# Mutational analysis of a nanobody against Altered inheritance of mitochondria protein 1

The target was Altered inheritance of mitochondria protein 1 from the fungal order Hypocreales, or possibly a single domain of it. The site lay in the C-terminal part of the chain and comprised helical surfaces together with their adjoining loops.

Target sequence: MLSAIYRPRTLLLTRRAPIPPPRRPYTAPPRPQPSPPETPSMSPAEESIAERLRRVLHPTELLVRDVSGGCGSMYAIDIASPAFRGASILKQQRMVNAALGDVMRGWHGLQLNTRVSE

Starting nanobody (VHH): QVQLVESGGGLVQAGGSLRLSCGASGTIDDILNMGWYRQASGKQRELVASIISKDSTIYADSVKGRFTISRDNAKNTVYLQMNSLKPEDTAVYYCKAVLLRGDSIEEYWGQGTQVTVSS

The two are predicted to dock like this:
């Protein structure tokens, strides 16, 4: 159990980390390099939240993600809306919180980014 | 506490025009948007147009180029100019205002005005 504690910044010069002592090669061919992870479709809960925000704030860009591993208790929201024009960042956040209303009652956290859009 | 009063509906022949008006009165704080929705018989209510400012408007695809929403902020009034009307535009048209009241969103609806487009 020797630790693989190679700190990333220190290890840039070791892009070709040594492979452990040889073992028998696999008989299976190498898999193709995977594509970057695709953004998954929104869950019913995420879509319900998004539809609520769409109805109230008419955003030009909107991303809603459950970041609690599917528990529905922490969300990340990125929203751009023309309704935010002339509003301070604090007011923009209050507008989103108001639009969410009772839906947030059981949440343990919210990562919220707001932007003015055209 | 807020009342929306629509006017301007009626019967018109295809190709004609109507202008709807909706005035908001009462305790008007922060209006986030105003707009028009319509509901044809047997169908769901749908957005027609919504306005936040003169440079920020949203239209349903079915009305783009024919309808124009505008807003007079001094009078808290929203207008819908409807040109080149088609029988498919026949519906009850509802005004909607969305307000931020303290920490809450409040939505207010008018009573609706009938628009009937005959062929």
């Amino acid at each position: 159990m020797l630790s693989a504690i190679y700190r990333p910044r220190t290890l840039l010069l070791t892009r070709r980390a040594p492979i452990p002592p040889p073992r028998r090669p696999y008989t299976a061919p190498p898999r193709p390099q995977p594509s970057p992870p695709e953004t998954p479709s929104m869950s019913p809960a995420e879509e319900s939240i998004a539809e609520r925000l769409r109805r109230v704030l008419h955003p030009t860009e909107l991303l809603v993600r459950d970041v609690s591993g599917g528990c529905g208790s922490m969300y990340a929201i990125d929203i751009a809306s023309p309704a935010f024009r002339g509003a301070s960042i604090l007011k923009q956040q209050r507008m989103v919180n108001a639009a969410l209303g009772d839906v947030m009652r059981g949440w343990h956290g919210l990562q919220l980014n707001t932007r003015v859009s055209e | 506490q807020v009342q929306l009063v629509e006017s301007g509906g009626g019967l018109v022949q295809a190709g004609g025009s109507l202008r709807l008006s909706c005035g908001a009165s009462g305790t008007i704080d922060d209006i986030l948007n105003m707009g028009w929705y319509r509901q044809a018989s047997g169908k769901q209510r749908e957005l027609v147009a919504s306005i936040i400012s003169k440079d920020s408007t949203i239209y349903a695809d079915s009305v783009k180029g024919r309808f124009t929403i505008s807003r007079d902020n001094a009078k808290n009034t929203v207008y819908l100019q409807m040109n080149s009307l088609k029988p498919e535009d026949t519906a009850v048209y509802y005004c909607k205002a969305v307000l931020l009241r303290g920490d809450s969103i409040e939505e207010y609806w008018g009573q609706g005005t009938q628009v009937t487009v005959s062929s």

All structures were computed, and every statement about binding was inferred from them without experimental measurement. A script chose the mutations, and each design was compared with its parent, the best design up to that point. Residues are numbered sequentially along each chain, with no antibody numbering scheme applied.

In the starting model, all three of the binder's complementarity-determining regions (CDRs) met the target. CDR1 reached target V56, K91 and M95, CDR2 lay against H58, P82 and A83, and CDR3 contacted V56, R94, A98 and A99.

## L32→W

The first design carried L32→W in CDR1 and ranked worse than the starting nanobody, which remained the parent. Leucine had rested on target M95, whereas tryptophan also reached V56, L57 and A98. However, the binder shifted on the target, and its S50 lost a hydrogen bond to target H58. Accommodating the large indole ring in this background may have cost more than the broader hydrophobic contact returned.

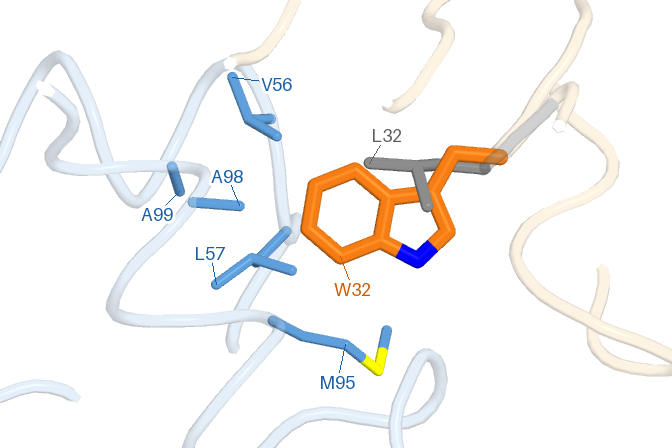
L32→W near target V56, L57, M95 and A98, with the old binder laid onto the new pose (old side chain gray, new one orange, target residues blue). These views use one predicted model apiece and draw its polar contacts as dashes; the text goes by what most predictions agree on, which may be fewer bonds.

## S56→Y

With S56→Y in CDR2, the nanobody was predicted to bind more tightly. Serine had contacted only target P82, while tyrosine kept that contact and extended to E118. Aromatic rings sit well against proline, and the longer reach may have contributed to the gain, which came despite loss of the hydrogen bond from binder S50 to target H58. This design became the parent.

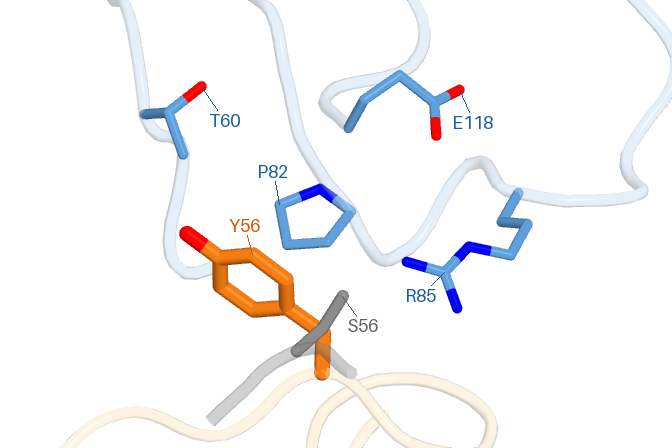
S56→Y with target T60, P82, R85 and E118.

## K96→H

K96→H, at the base of CDR3, outperformed the parent in silico and was carried forward. Lysine had placed a positive charge close to the likewise positive target R55. Histidine, which is mostly neutral, lay against the arginine instead, so relief of repulsion was a plausible explanation.

Elsewhere, binder L32 gained contact with target V56, binder L47 met target H58, and binder N33 hydrogen-bonded to the R55 backbone. In exchange, the binder gave up the D30 salt bridge to target K91, the G102 backbone hydrogen bond to target R94, and the I105 contact with target A99.

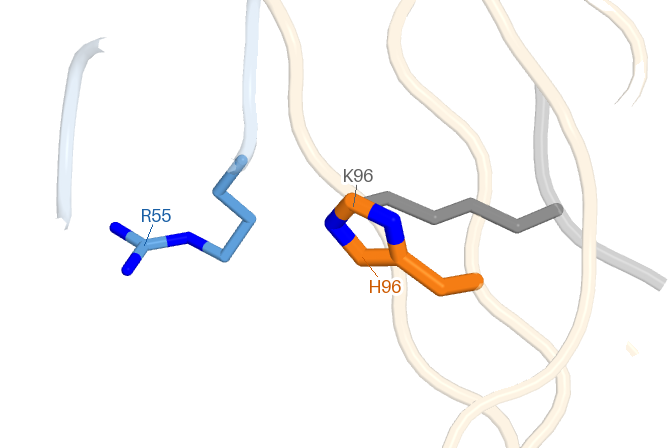
K96→H beside target R55.

## I58→M

The CDR2 mutation I58→M left the ranking essentially unchanged and was not retained. Methionine leaned on target H58 as isoleucine had, suggesting that either nonpolar side chain could cover the imidazole ring. Binder Y56 lost its hydrogen bond to the backbone of target E118, with no evident net cost.

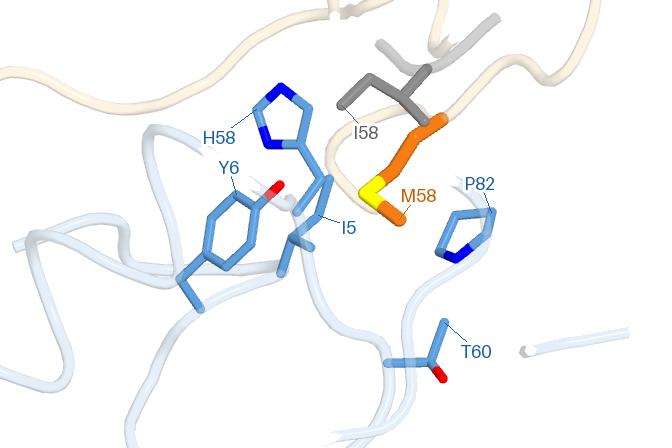
I58→M with target I5, Y6, H58, T60 and P82.

## Y56→A and I58→V

A design combining Y56→A and I58→V in CDR2 ranked level with the parent, which was kept. In the parent, tyrosine had contacted target P82, R85 and E118 and hydrogen-bonded to the E118 backbone, whereas alanine met only P82. Valine preserved the contact with target H58, and binder L32 parted from target V56. The contacts did not explain why tyrosine could be removed here after it had improved on serine, although they suggested that its outer reach was dispensable.

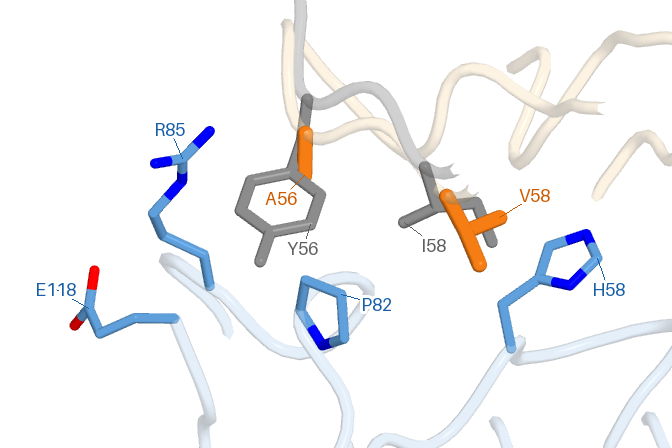
Y56→A and I58→V with target H58, P82, R85 and E118.

## D103→R

Reversing a CDR3 charge with D103→R made no appreciable difference to predicted binding, and the parent stood. Aspartate had only grazed target R94 and A98, and arginine brushed A98 alone. Contacts from binder L32 to target V56 and from binder H96 to target R55 also lapsed. Position 103 appeared too peripheral for its charge to matter much.

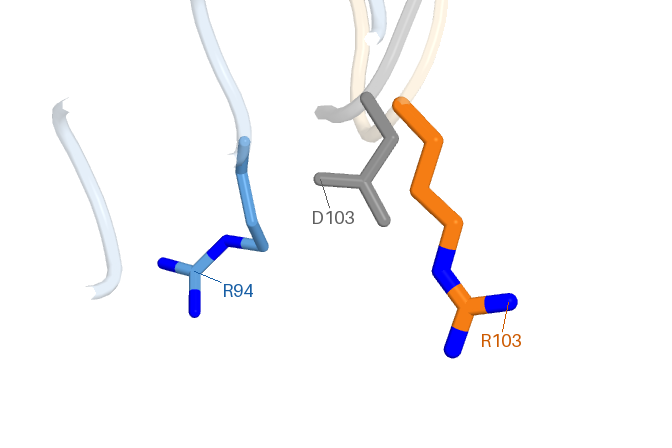
D103→R near target R94.

## S50→H

The design bearing S50→H in CDR2 was predicted to bind more weakly and was set aside. In this parent, serine both touched target H58 and hydrogen-bonded to it, while histidine kept the contact without the bond. Binder L47 also left H58, and binder N33 and Y56 lost their hydrogen bonds to the backbones of target R55 and E118, respectively. The ring was probably too bulky for a space that suited a small hydroxyl group.

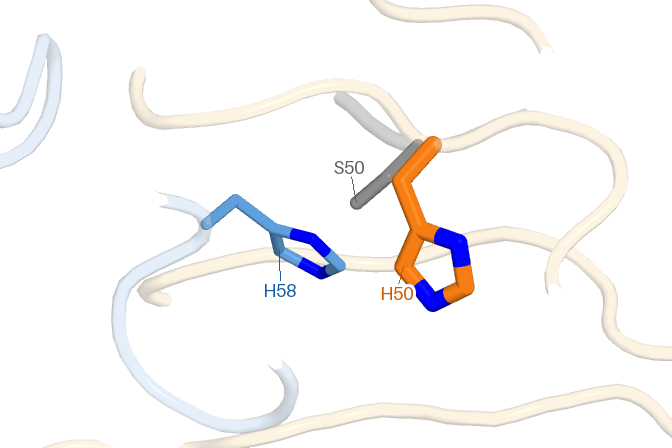
S50→H beside target H58.

## L32→W and I105→V

Together, L32→W in CDR1 and I105→V in CDR3 ranked better, giving a new parent. Where leucine had touched only target V56, tryptophan spread over the hydrophobic patch formed by V56, L57, M95 and A98. Valine retained the isoleucine's contacts with target V56 and A98, added A99, and formed a main-chain hydrogen bond with the A98 backbone. Binder E107 also came to rest on target V56.

The same tryptophan had underperformed in the starting nanobody. The smaller valine may have allowed it to settle, but Y56 and H96 had also entered the binder since then, so the gain could not be assigned to either mutation alone.

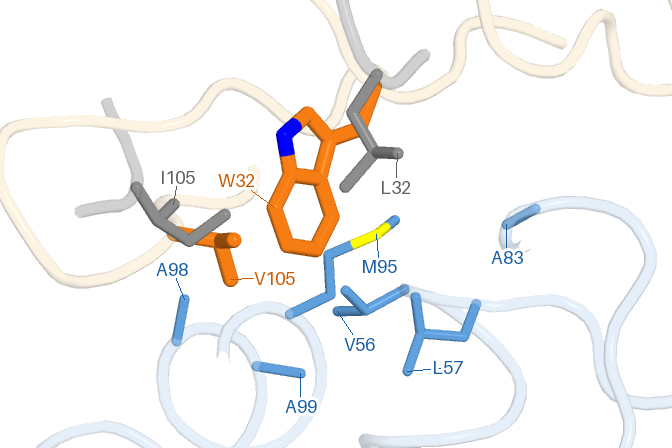
L32→W and I105→V with target V56, L57, M95, A98 and A99.

## D103→N and E107→D

The CDR3 pair D103→N and E107→D ranked far worse and was discarded. Asparagine at position 103 skimmed target A98 just as aspartate had. At position 107, glutamate had lain along target R55 and V56 while forming a salt bridge with R55, and the shorter aspartate kept only the bridge. A new hydrogen bond from the binder's V105 backbone to target R52 did not compensate. Given the earlier tolerance at position 103, shortening residue 107 was the likelier cause, although it was not tested alone.

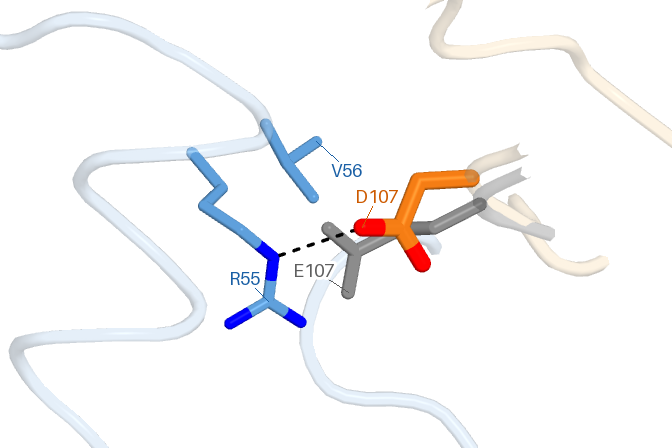
E107→D with target R55 and V56.

## E107→R

On its own, E107→R underperformed the parent by a wide margin in silico and was not adopted. It removed the glutamate that had paired with target R55 and lain against R55 and V56. The mutant could not be placed reliably on the target, so its contacts were unknown. Repulsion between the arginines was a reasonable inference, consistent with the earlier benefit of removing binder K96.

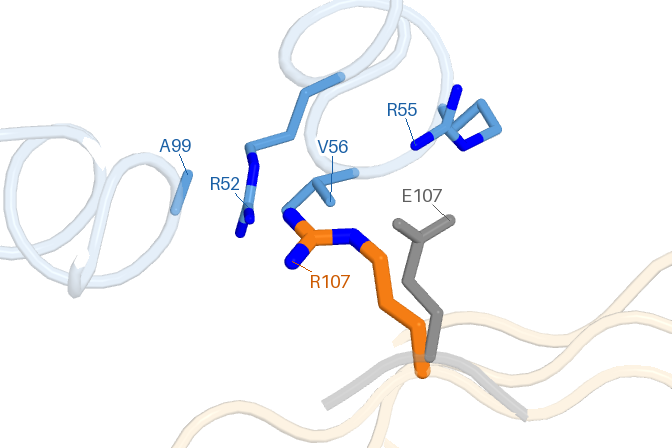
E107→R laid onto the parent's pose, with target R52, R55, V56 and A99.

## I58→N

Predicted binding weakened with I58→N in CDR2, leaving the parent in place. Isoleucine had sat against target H58, which the polar asparagine scarcely reached. Binder W32, I52 and E107 also lost contact with target A98, P82 and V56, respectively. Since designs with methionine or valine here had held their rank, the position seemed to favor nonpolar character more than a particular shape.

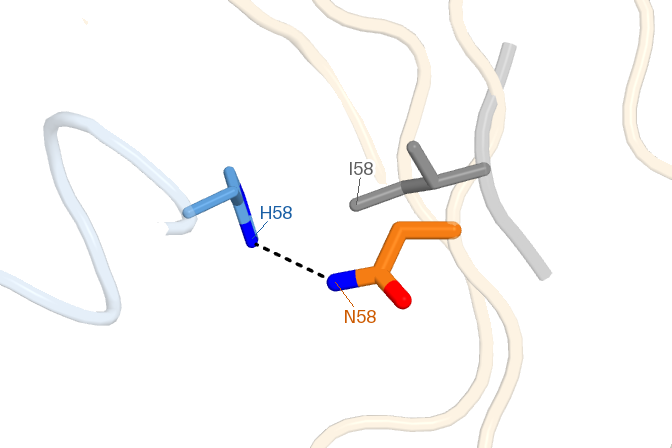
I58→N beside target H58.

## D103→W

D103→W in CDR3 ranked about the same as the parent and was not taken further. Despite its size, tryptophan made only the glancing contact with target A98 that aspartate had made. Added hydrophobic area generally helps when it can be buried, and this position apparently offered little surface to bury it against.

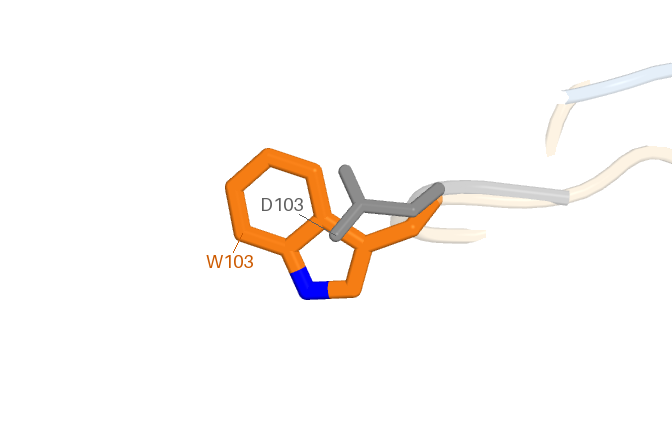
D103→W, with no target residue close enough to be drawn.

## I52→W and V105→W

With I52→W in CDR2 and V105→W in CDR3, the nanobody was predicted to bind much more weakly, and neither mutation was kept. Binder residue 52 still met target H58 and A83 but exchanged P82 for L57. Residue 105 still covered target V56, A98 and A99 but lost its main-chain hydrogen bond to A98. Binder W32 also withdrew from target L57 and A98, and binder N33 from target H58. The extra bulk may have propped the surfaces apart, though the share of each mutation was unresolved.

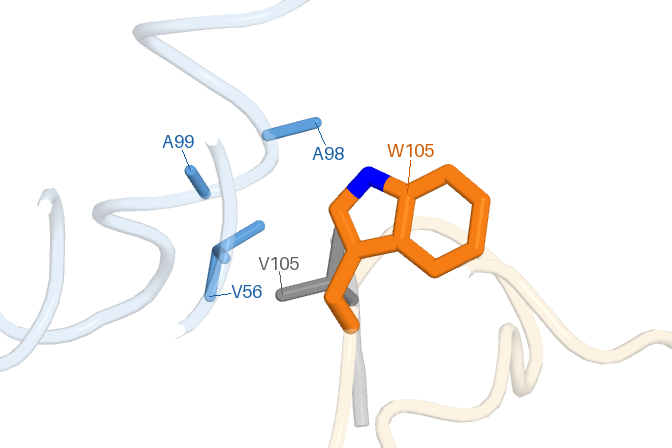
V105→W with target V56, A98 and A99.

## S50→L and D55→A

Combining S50→L and D55→A in CDR2 produced a far worse ranking, so the parent was unchanged. Leucine touched target H58 but could not reproduce the serine's hydrogen bond. Binder N33 and L47 lost contact with H58, and N33 also lost its bond to the backbone of target R55. Binder residue 55 had no persistent target contact as either aspartate or alanine. The resemblance to S50→H pointed to position 50, without excluding an indirect effect of D55→A on the loop.

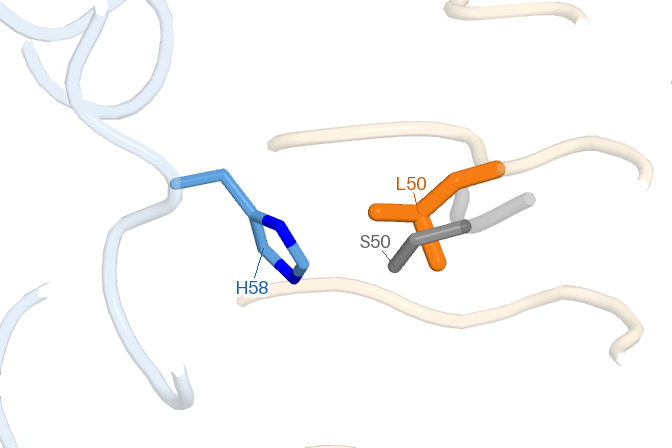
S50→L beside target H58.

## S50→I and V105→L

The design pairing S50→I in CDR2 with V105→L in CDR3 underperformed severely in silico and was dropped. Isoleucine met target H58 without the serine's hydrogen bond. Leucine kept contact with target A98 but lost V56, A99 and the main-chain bond that valine had made. Binder W32, N33 and I52 also separated from target A98, H58 and P82, respectively. Both mutations enlarged side chains at apparently close-fitting positions, and either could have been responsible.

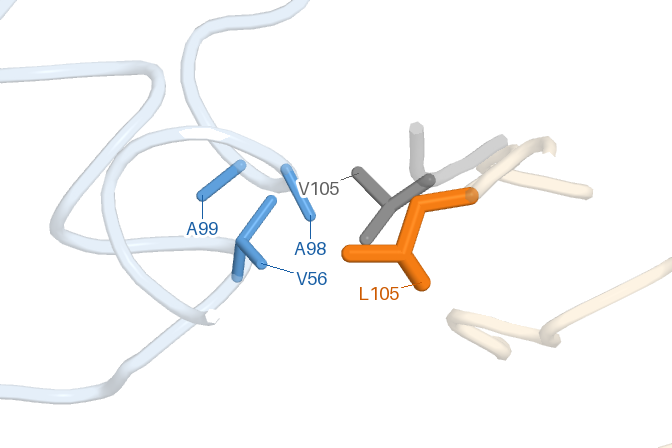
V105→L with target V56, A98 and A99.

## S104→R

S104→R in CDR3 performed on a par with the parent in silico and was not retained. Serine had made marginal contact with target A98 and G101, and arginine was similarly loose against A98 and D102. No salt bridge to target D102 appeared, suggesting that opposite charges gained little from mere proximity at this edge of the site.

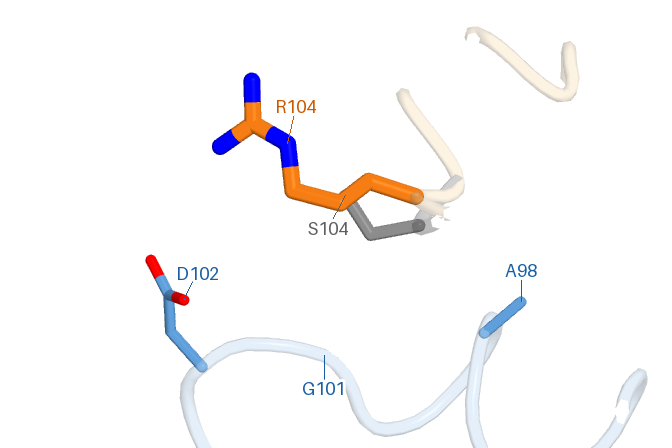
S104→R with target A98, G101 and D102.

## The design carrying L32→W, S56→Y, K96→H and I105→V

The best design overall arose when L32→W and I105→V were added to S56→Y and K96→H. It ranked far better than the starting nanobody, and its interface was predicted with confidence.

Final sequence: QVQLVESGGGLVQAGGSLRLSCGASGTIDDIWNMGWYRQASGKQRELVASIISKDYTIYADSVKGRFTISRDNAKNTVYLQMNSLKPEDTAVYYCHAVLLRGDSVEEYWGQGTQVTVSS

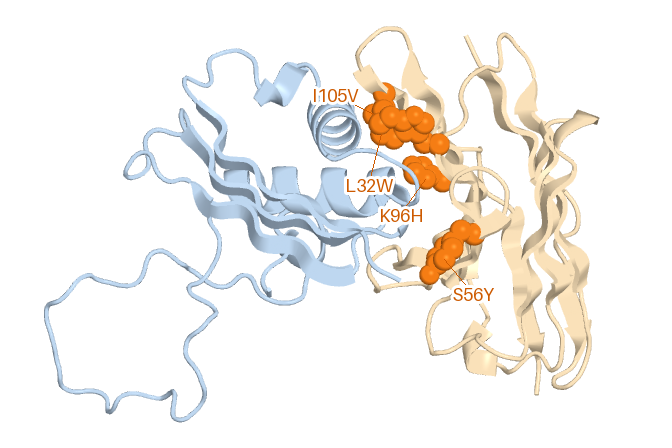
The final complex, with the target pale blue, the binder pale orange and the side chains that differ from the start as orange spheres.

## What the predictions favored

Around target R55, the predictions favored glutamate at binder position 107, long enough to combine a salt bridge with side-chain packing, and histidine over lysine at 96. The binder's framework residues Y37 and W109 also lay against this arginine, while N33 hydrogen-bonded to the backbone of target R55 and V56.

Around target H58, they favored a small hydrogen-bonding serine at binder position 50, accompanied by nonpolar side chains at 47, 52 and 58. Binder Y56 extended this surface over target P82 and R85, although alanine was tolerated there alongside I58→V.

The hydrophobic patch of target V56, L57, M95, A98 and A99 was best covered by binder W32 together with a compact V105, supported by V98. Tryptophan at 32 was favored only in that later background, and the mutations tried at binder positions 103 and 104 offered no gain. The features to avoid, according to the predictions, were positive charge near target R55 and, on the binder, a polar residue at 58, larger side chains at 50 and, less certainly, a shorter acid at 107 or added bulk at 52 and 105.